An aspartate marks the acidic end of a largely hydrophobic helix face on this target, an acyl carrier protein from Kitasatospora, and the binder is a nanobody that lies along that face. Every structure and binding effect here is a computed prediction and may be mistaken.

Target sequence: MTDIASEQIPDVISQLVNLIAPTKKDRIGPDTKLVSELGYHSLAMVQMGLTLEDVFEFDGLPQERASALETVQEITDLVRELLDEGEGVLPTVDHLQSIVVPLGGDWPPAS

Starting nanobody, numbered sequentially along the chain: DVQLVESGGGLVQPGGSLRLSCAASESIESLGVMAWYRQGPGEQRELVAVIISGGAQVYADSVKGRFTISRDNAKNMVYLLMSNLRPEDTAVYYCNRSPRFPWGQGTQVTVSS

The predicted pose of the binder on its target:
Amino acid sequence: MTDIASEQIPDVISQLVNLIAPTKKDRIGPDTKLVSELGYHSLAMVQMGLTLEDVFEFDGLPQERASALETVQEITDLVRELLDEGEGVLPTVDHLQSIVVPLGGDWPPAS
Amino acid sequence: DVQLVESGGGLVQPGGSLRLSCAASESIESLGVMAWYRQGPGEQRELVAVIISGGAQVYADSVKGRFTISRDNAKNMVYLLMSNLRPEDTAVYYCNRSPRFPWGQGTQVTVSS
């Protein structure tokens, strides 16, 4: 089926980050800080890591690496790095929707 | 595939306690994360407590100080000790290592007078 294109990874990450964020923003950019701007606490960081594993089908994403991420761009870079190493897969649109809809989102995002 | 079976739910009064168990079909020692989730009536499934392979525990604010997650690698068990239960804790509780894996049937916890 239709896979998410690699060029769309930043948009996918931005949506996931905002859907999980304790403090939601209208706009999320690469420099947006997870803790100070989006209110990410330890549980939200764990949830982000688990969500990335679900979306991209990573096996055993190290939670220490996930917990050390500070910005949206760092998440994007980690995902790209893992995919470039042959870990995981780009999701299909249907798979991504199955994850974002229960979180209260849609793909592509409305508005 | 690691199969996970939840048990230990039941009907309790507010302020009561329950211990939930999660039995794994295979060794859990190498798993990086084990977690408890819950889904209340008409609600989405939410992450409640996590135990990471180094033994660190992380909790949702709504249960912090009342719930304790633990694991026993020798028995392939994960536990959720719930104390001072409230009606809003009423939910089906699930354990899983990650949402990408199939969910079990869960175990019902009902907190009512």

At the start, the binder's L47, V50 and V58 cover the target's S42, L43, V46 and Q47, while CDR1's V33 rests on target L50. In CDR3, P99 meets target D54, and R100 lies along target E53, D54 and E57, forming a salt bridge with D59. Every swap is in the binder, and each candidate is built on and compared with the best design so far, the incumbent.

With P99→T, R100→L and F101→P in CDR3, predicted affinity falls. T99 gains side-chain and backbone hydrogen bonds to target D54, and L100 reaches target I99. However, the salt bridge to target D59 goes, as does binder Q44's hold on target P102. Leaving the acidic patch without a positive partner may outweigh the gains.

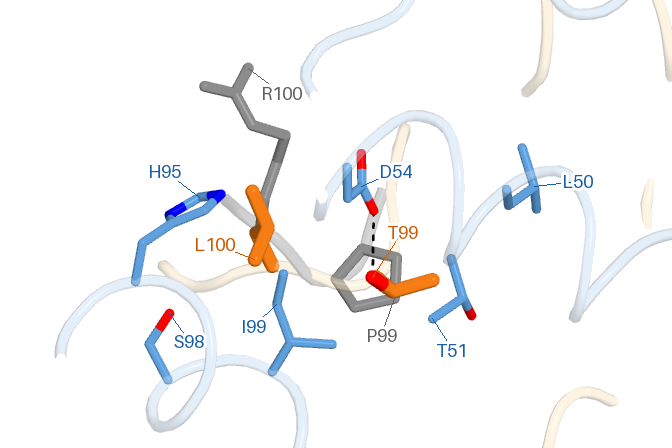
R100→L and P99→T near target L50, D54 and I99, with the old binder laid onto the new pose, old side chains gray, new ones orange and target residues blue. In every panel, a dashed line is a polar contact in that particular model; the discussion ignores those that don't recur across predictions.

S98→G, also in CDR3, is predicted to boost binding. The serine only grazes target L50 and E53, and glycine keeps just the slight L50 contact. With nothing new gained, the benefit may come from glycine's backbone freedom. This becomes the incumbent.

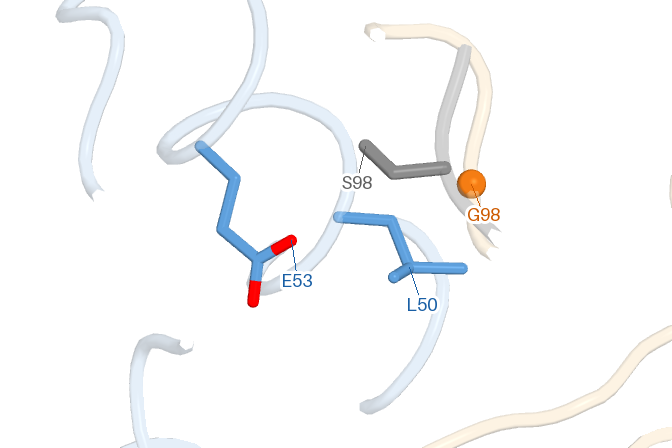
S98→G beside target L50 and E53.

In CDR2, I52→S makes the nanobody much less likely to bind, by the model. Isoleucine rests against target Q63, whereas serine finds no lasting contact, and binder Q44 slips off target P102. A small polar group probably leaves this edge poorly filled.

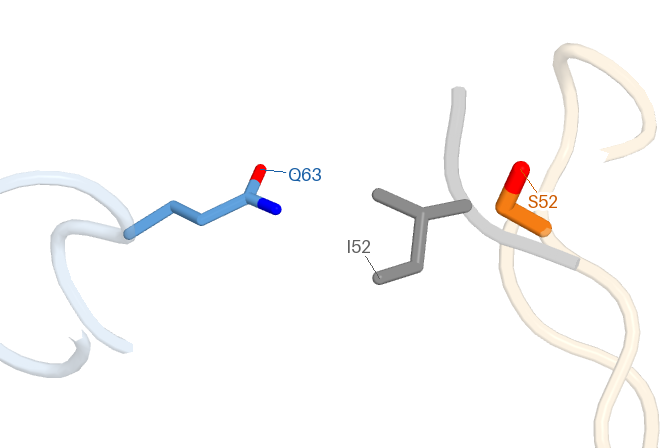
I52→S with target Q63.

The candidate with I52→T underperforms badly in silico. Threonine retains isoleucine's branching but also loses target Q63, suggesting that the position needs more nonpolar bulk.

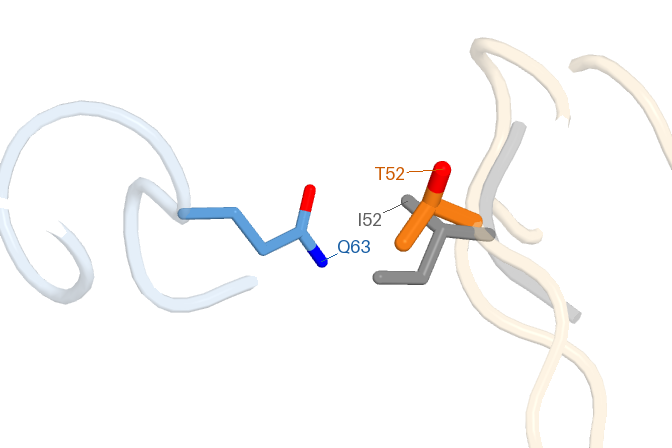
I52→T with target Q63.

Y59→P in CDR2 is predicted to diminish binding sharply. Both residues merely brush target L43, and binder V50 even gains contact with it, so the contacts don't explain the drop. Proline may distort the strand that carries binder V58.

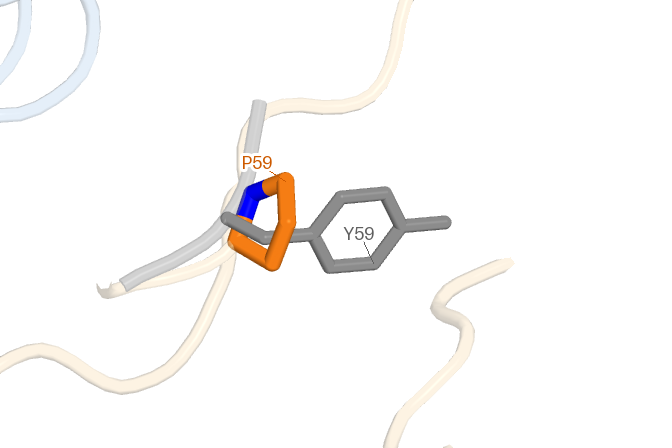
Y59→P, with no target residue close enough to draw.

For V50→Y in CDR2, predicted affinity falls steeply. The valine sits against target V46, and with tyrosine the model cannot place the binder reliably. The ring is probably too large for this spot against the helix.

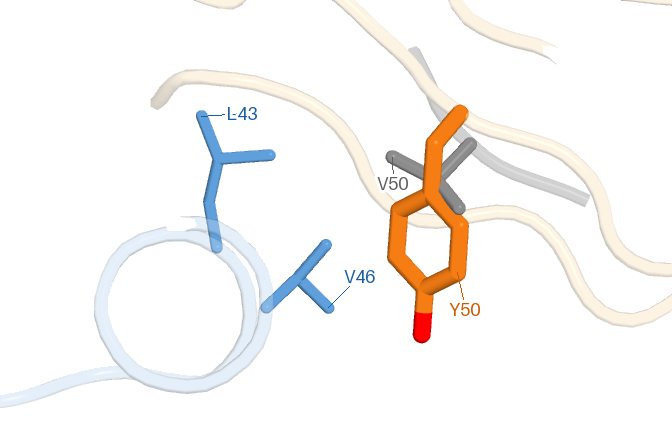
V50→Y near target L43 and V46.

Combining Y59→I, R97→N and P99→T leaves the binder far less likely to bind, by the model. Y59 and R97 had only light contact with target L43 and L50 respectively, while P99 lay against target L50 and D54. No dependable pose remains, so no single swap can be blamed.

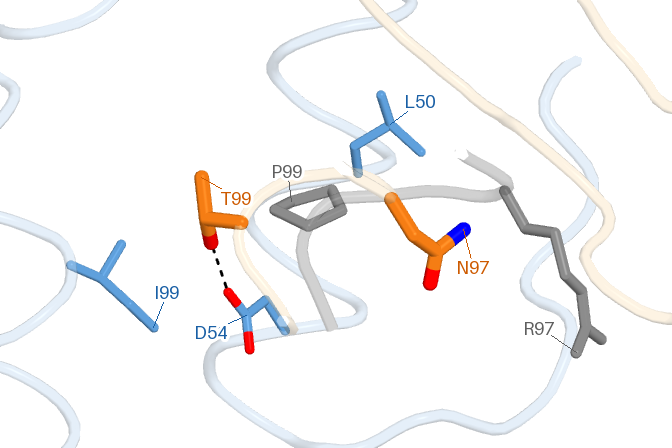
P99→T and R97→N near target L50, D54 and I99.

I52→K, G98→P and R100→M together underperform heavily in silico. They remove the isoleucine on target Q63, stiffen CDR3 and take away the arginine paired with target D59. Any of these could explain why the model finds no convincing arrangement.

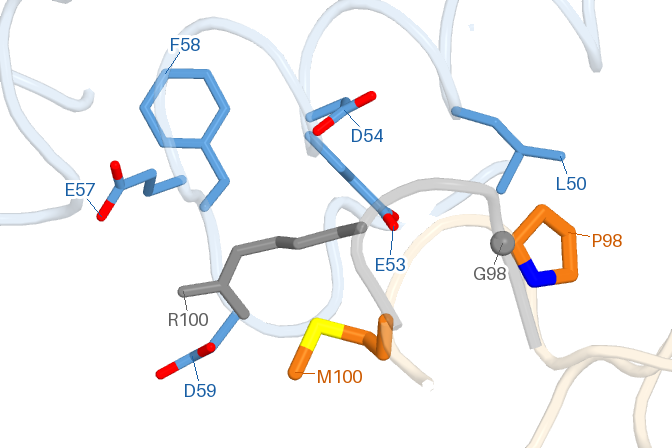
R100→M and G98→P near target L50, E53, D54 and D59, with the variant laid onto the earlier pose.

Predicted affinity drops a long way with I52→K, Y59→V and G98→Y. The pose is again uncertain. A tyrosine where glycine skimmed target L50 could crowd the helix, though the other swaps cloud that reading.

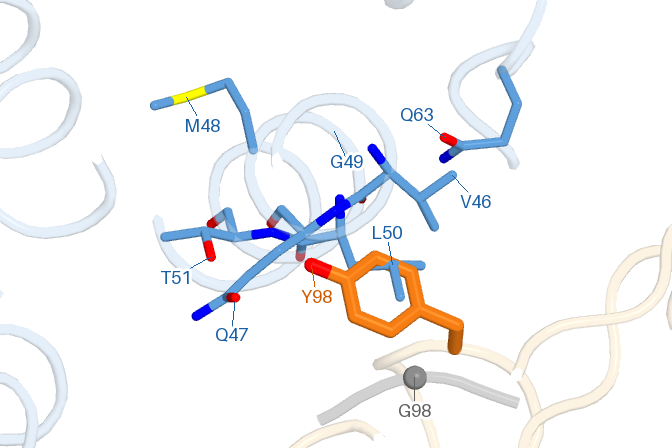
G98→Y near target V46, Q47, L50 and T51, with the variant laid onto the earlier pose.

The set V58→A, R97→T and R100→K is predicted to diminish binding greatly. A58 still meets target S42 and L43, but T97 loses the slight contact with target L50. K100 only grazes target D59, where arginine made a salt bridge and hydrogen bonded to the E57 backbone. Positive charge alone apparently does not reproduce that network.

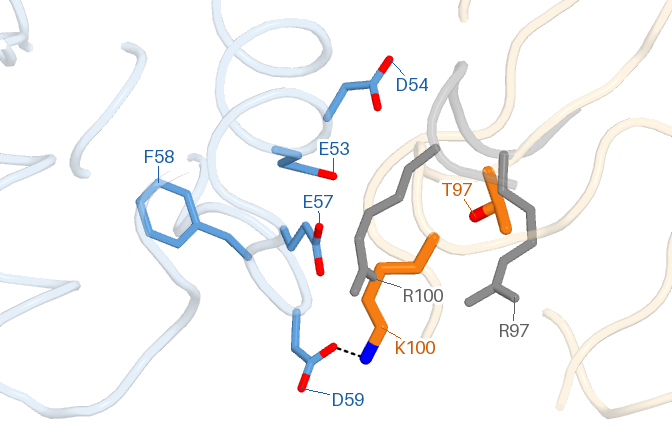
R100→K and R97→T near target E53, D54, E57 and D59.

E29→A, I52→L and P99→T give a candidate that outperforms the incumbent in silico. T99 trades proline's packing for side-chain and backbone hydrogen bonds to target D54, and binder R97 and R100 both gain salt bridges to target E53. L52 stays nonpolar but only skims target V46 and Q63, while position 29 in CDR1 has no stable contact either way. The hydrogen bonds are a plausible cause, though not an isolated one. All three swaps carry forward.

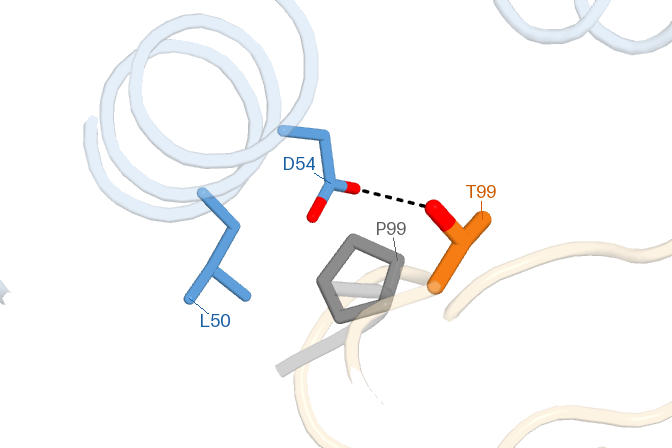
P99→T beside target L50 and D54.

Adding V33→K, R100→L and F101→P, predicted affinity rises and the pose shifts. Where valine now barely reached target L50, K33 lies against it and forms salt bridges with target E53 and D54. L100 gives up arginine's salt bridges to settle on target D54 and I99, P101 meets target S98, and the binder's framework Y37 gains target L103.

The same CDR3 swaps were in the first candidate, so context matters. Lysine may now satisfy the acids from CDR1, freeing CDR3 for the neighboring helix, although the designs differ elsewhere too. This is the new incumbent.

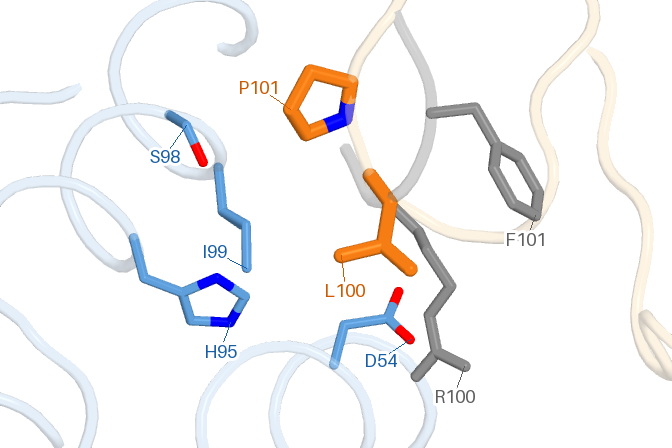
R100→L and F101→P near target D54, H95, S98 and I99, with the old binder laid onto the new pose.

A candidate carrying Y59→F, T99→S and L100→M is much less likely to bind, by the model. S99 keeps both hydrogen bonds to target D54 but loses T51, perhaps for want of threonine's methyl. M100 adds target H95, and F59 brushes target L43 as before. These modest changes hardly account for so large a drop.

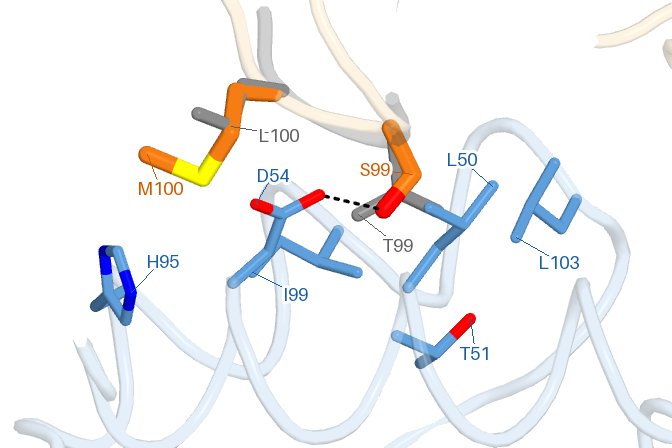
T99→S and L100→M near target T51, D54, H95 and I99.

A56→R in CDR2 leaves predicted affinity essentially unchanged. Alanine has no lasting contact and arginine only grazes target Q63, as expected at the periphery. The incumbent keeps alanine.

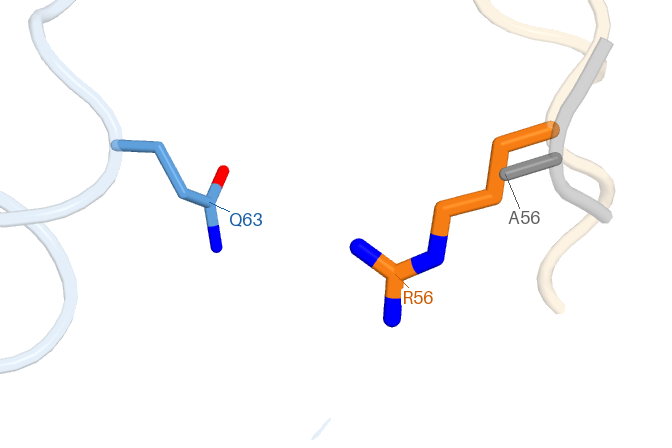
A56→R with target Q63.

With K33→V, M34→L and T99→V, the design underperforms by a wide margin in silico. V33 still touches target L50 but cannot pair with E53 or D54. V99 keeps the backbone hydrogen bond to target D54 while losing the side-chain one, and position 34 stays out of contact. Binder Y37 and W103 also leave target L103. Nonpolar packing seems a poor substitute for polar partners to these acids.

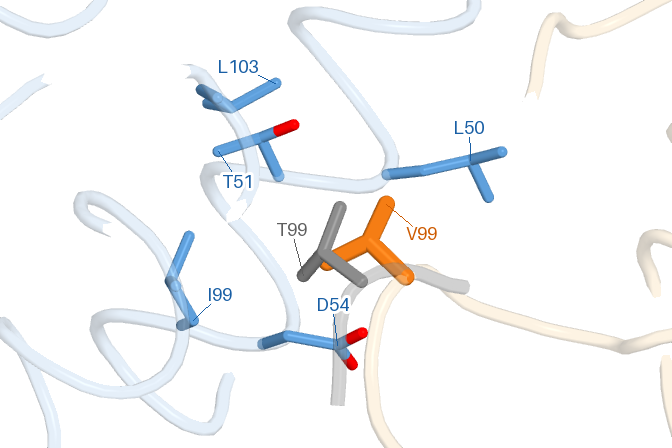
T99→V near target L50, T51 and D54.

Y59→T, T99→V and L100→G are predicted to diminish binding severely. V99 touches target L50 and T51 but makes neither hydrogen bond to D54. G100 offers target D54 a backbone hydrogen bond yet cannot reach I99, and binder K33 loses its D54 salt bridge. T59 still just skims target L43, so the CDR3 changes are the more visible suspects.

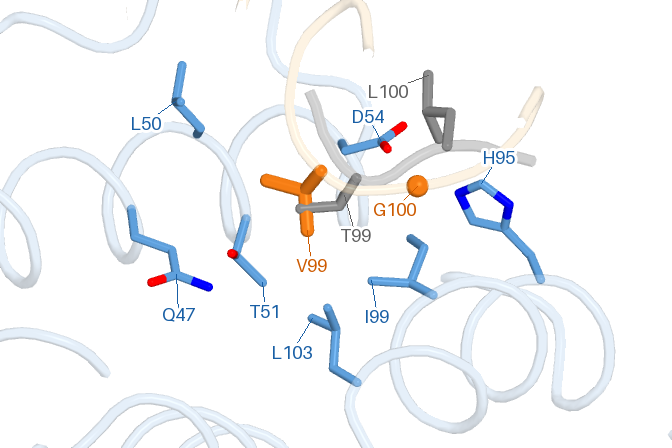
T99→V and L100→G near target L50, T51, D54 and I99.

Under L52→F, T99→I and L100→Q, predicted affinity plunges. The swaps enlarge a residue near target V46, remove the hydroxyl bonded to target D54 and put an amide where leucine met target I99. Without a trustworthy pose, their effects cannot be separated.

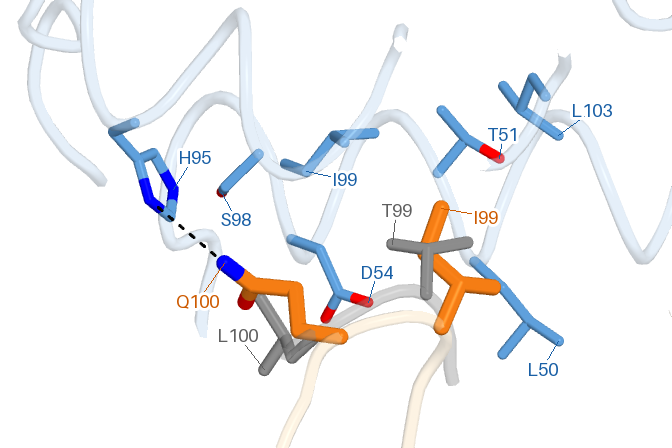
T99→I and L100→Q near target T51, D54 and I99.

On its own, L100→R makes the nanobody less likely to bind, by the model. Arginine forms a salt bridge with target D54 but abandons I99. Meanwhile binder K33 loses its own bridge to that aspartate, and binder W103 leaves target L103. In this pose, the arginine seems to compete with the lysine while sacrificing hydrophobic contact.

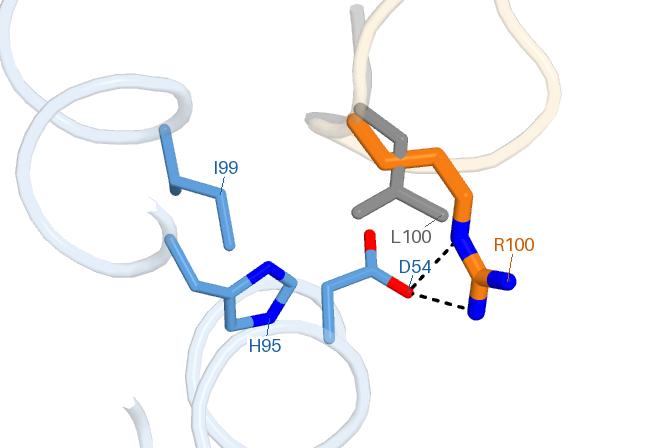
L100→R near target D54, H95 and I99.

V58→L, T99→A and L100→R underperform markedly in silico. L58 only skims target L43 and V46, where valine fitted closely, and A99 retains just the backbone hydrogen bond to target D54. R100 again trades target I99 for a D54 salt bridge. The drop exceeds that of arginine alone, suggesting a further cost from one or both other swaps.

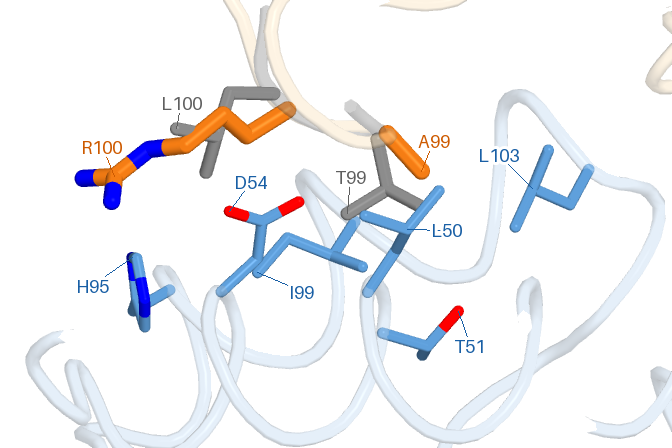
T99→A and L100→R near target T51, D54 and I99.

The best design overall carries E29→A, V33→K, I52→L, S98→G, P99→T, R100→L and F101→P. It is far more likely to bind than the start, by the model, and its interface is predicted with confidence.

Final nanobody: DVQLVESGGGLVQPGGSLRLSCAASESIASLGKMAWYRQGPGEQRELVAVILSGGAQVYADSVKGRFTISRDNAKNMVYLLMSNLRPEDTAVYYCNRGTLPPWGQGTQVTVSS

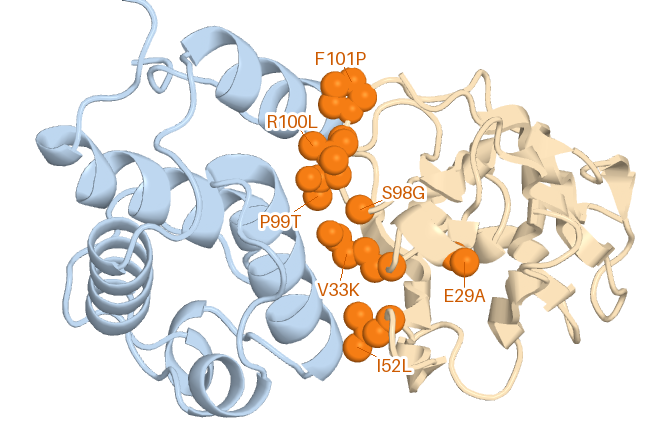
The final complex, target pale blue and binder pale orange, with side chains that differ from the start as orange spheres.

For the target's E53 and D54, the predictions favor a lysine at binder position 33 that can also lie against target L50, and a threonine at 99 that hydrogen bonds to D54 while touching T51. Both arrived alongside other swaps, so their individual shares are uncertain. With them in place, leucine at 100 is preferred against target I99, while binder P101, Y37 and W103 cover target S98, P102 and L103.

Along the hydrophobic face formed by target L43, V46 and L50, the predictions favor aliphatic side chains, namely binder L47, V50 and V58, with leucine or isoleucine at 52 and glycine at 98. Binder Y59 is best kept, since every candidate replacing it fares poorly in silico. The things to avoid are a large ring at 50, small polar residues at 52, an arginine at 100 once K33 is present, and leaving the target's acids without a positive partner.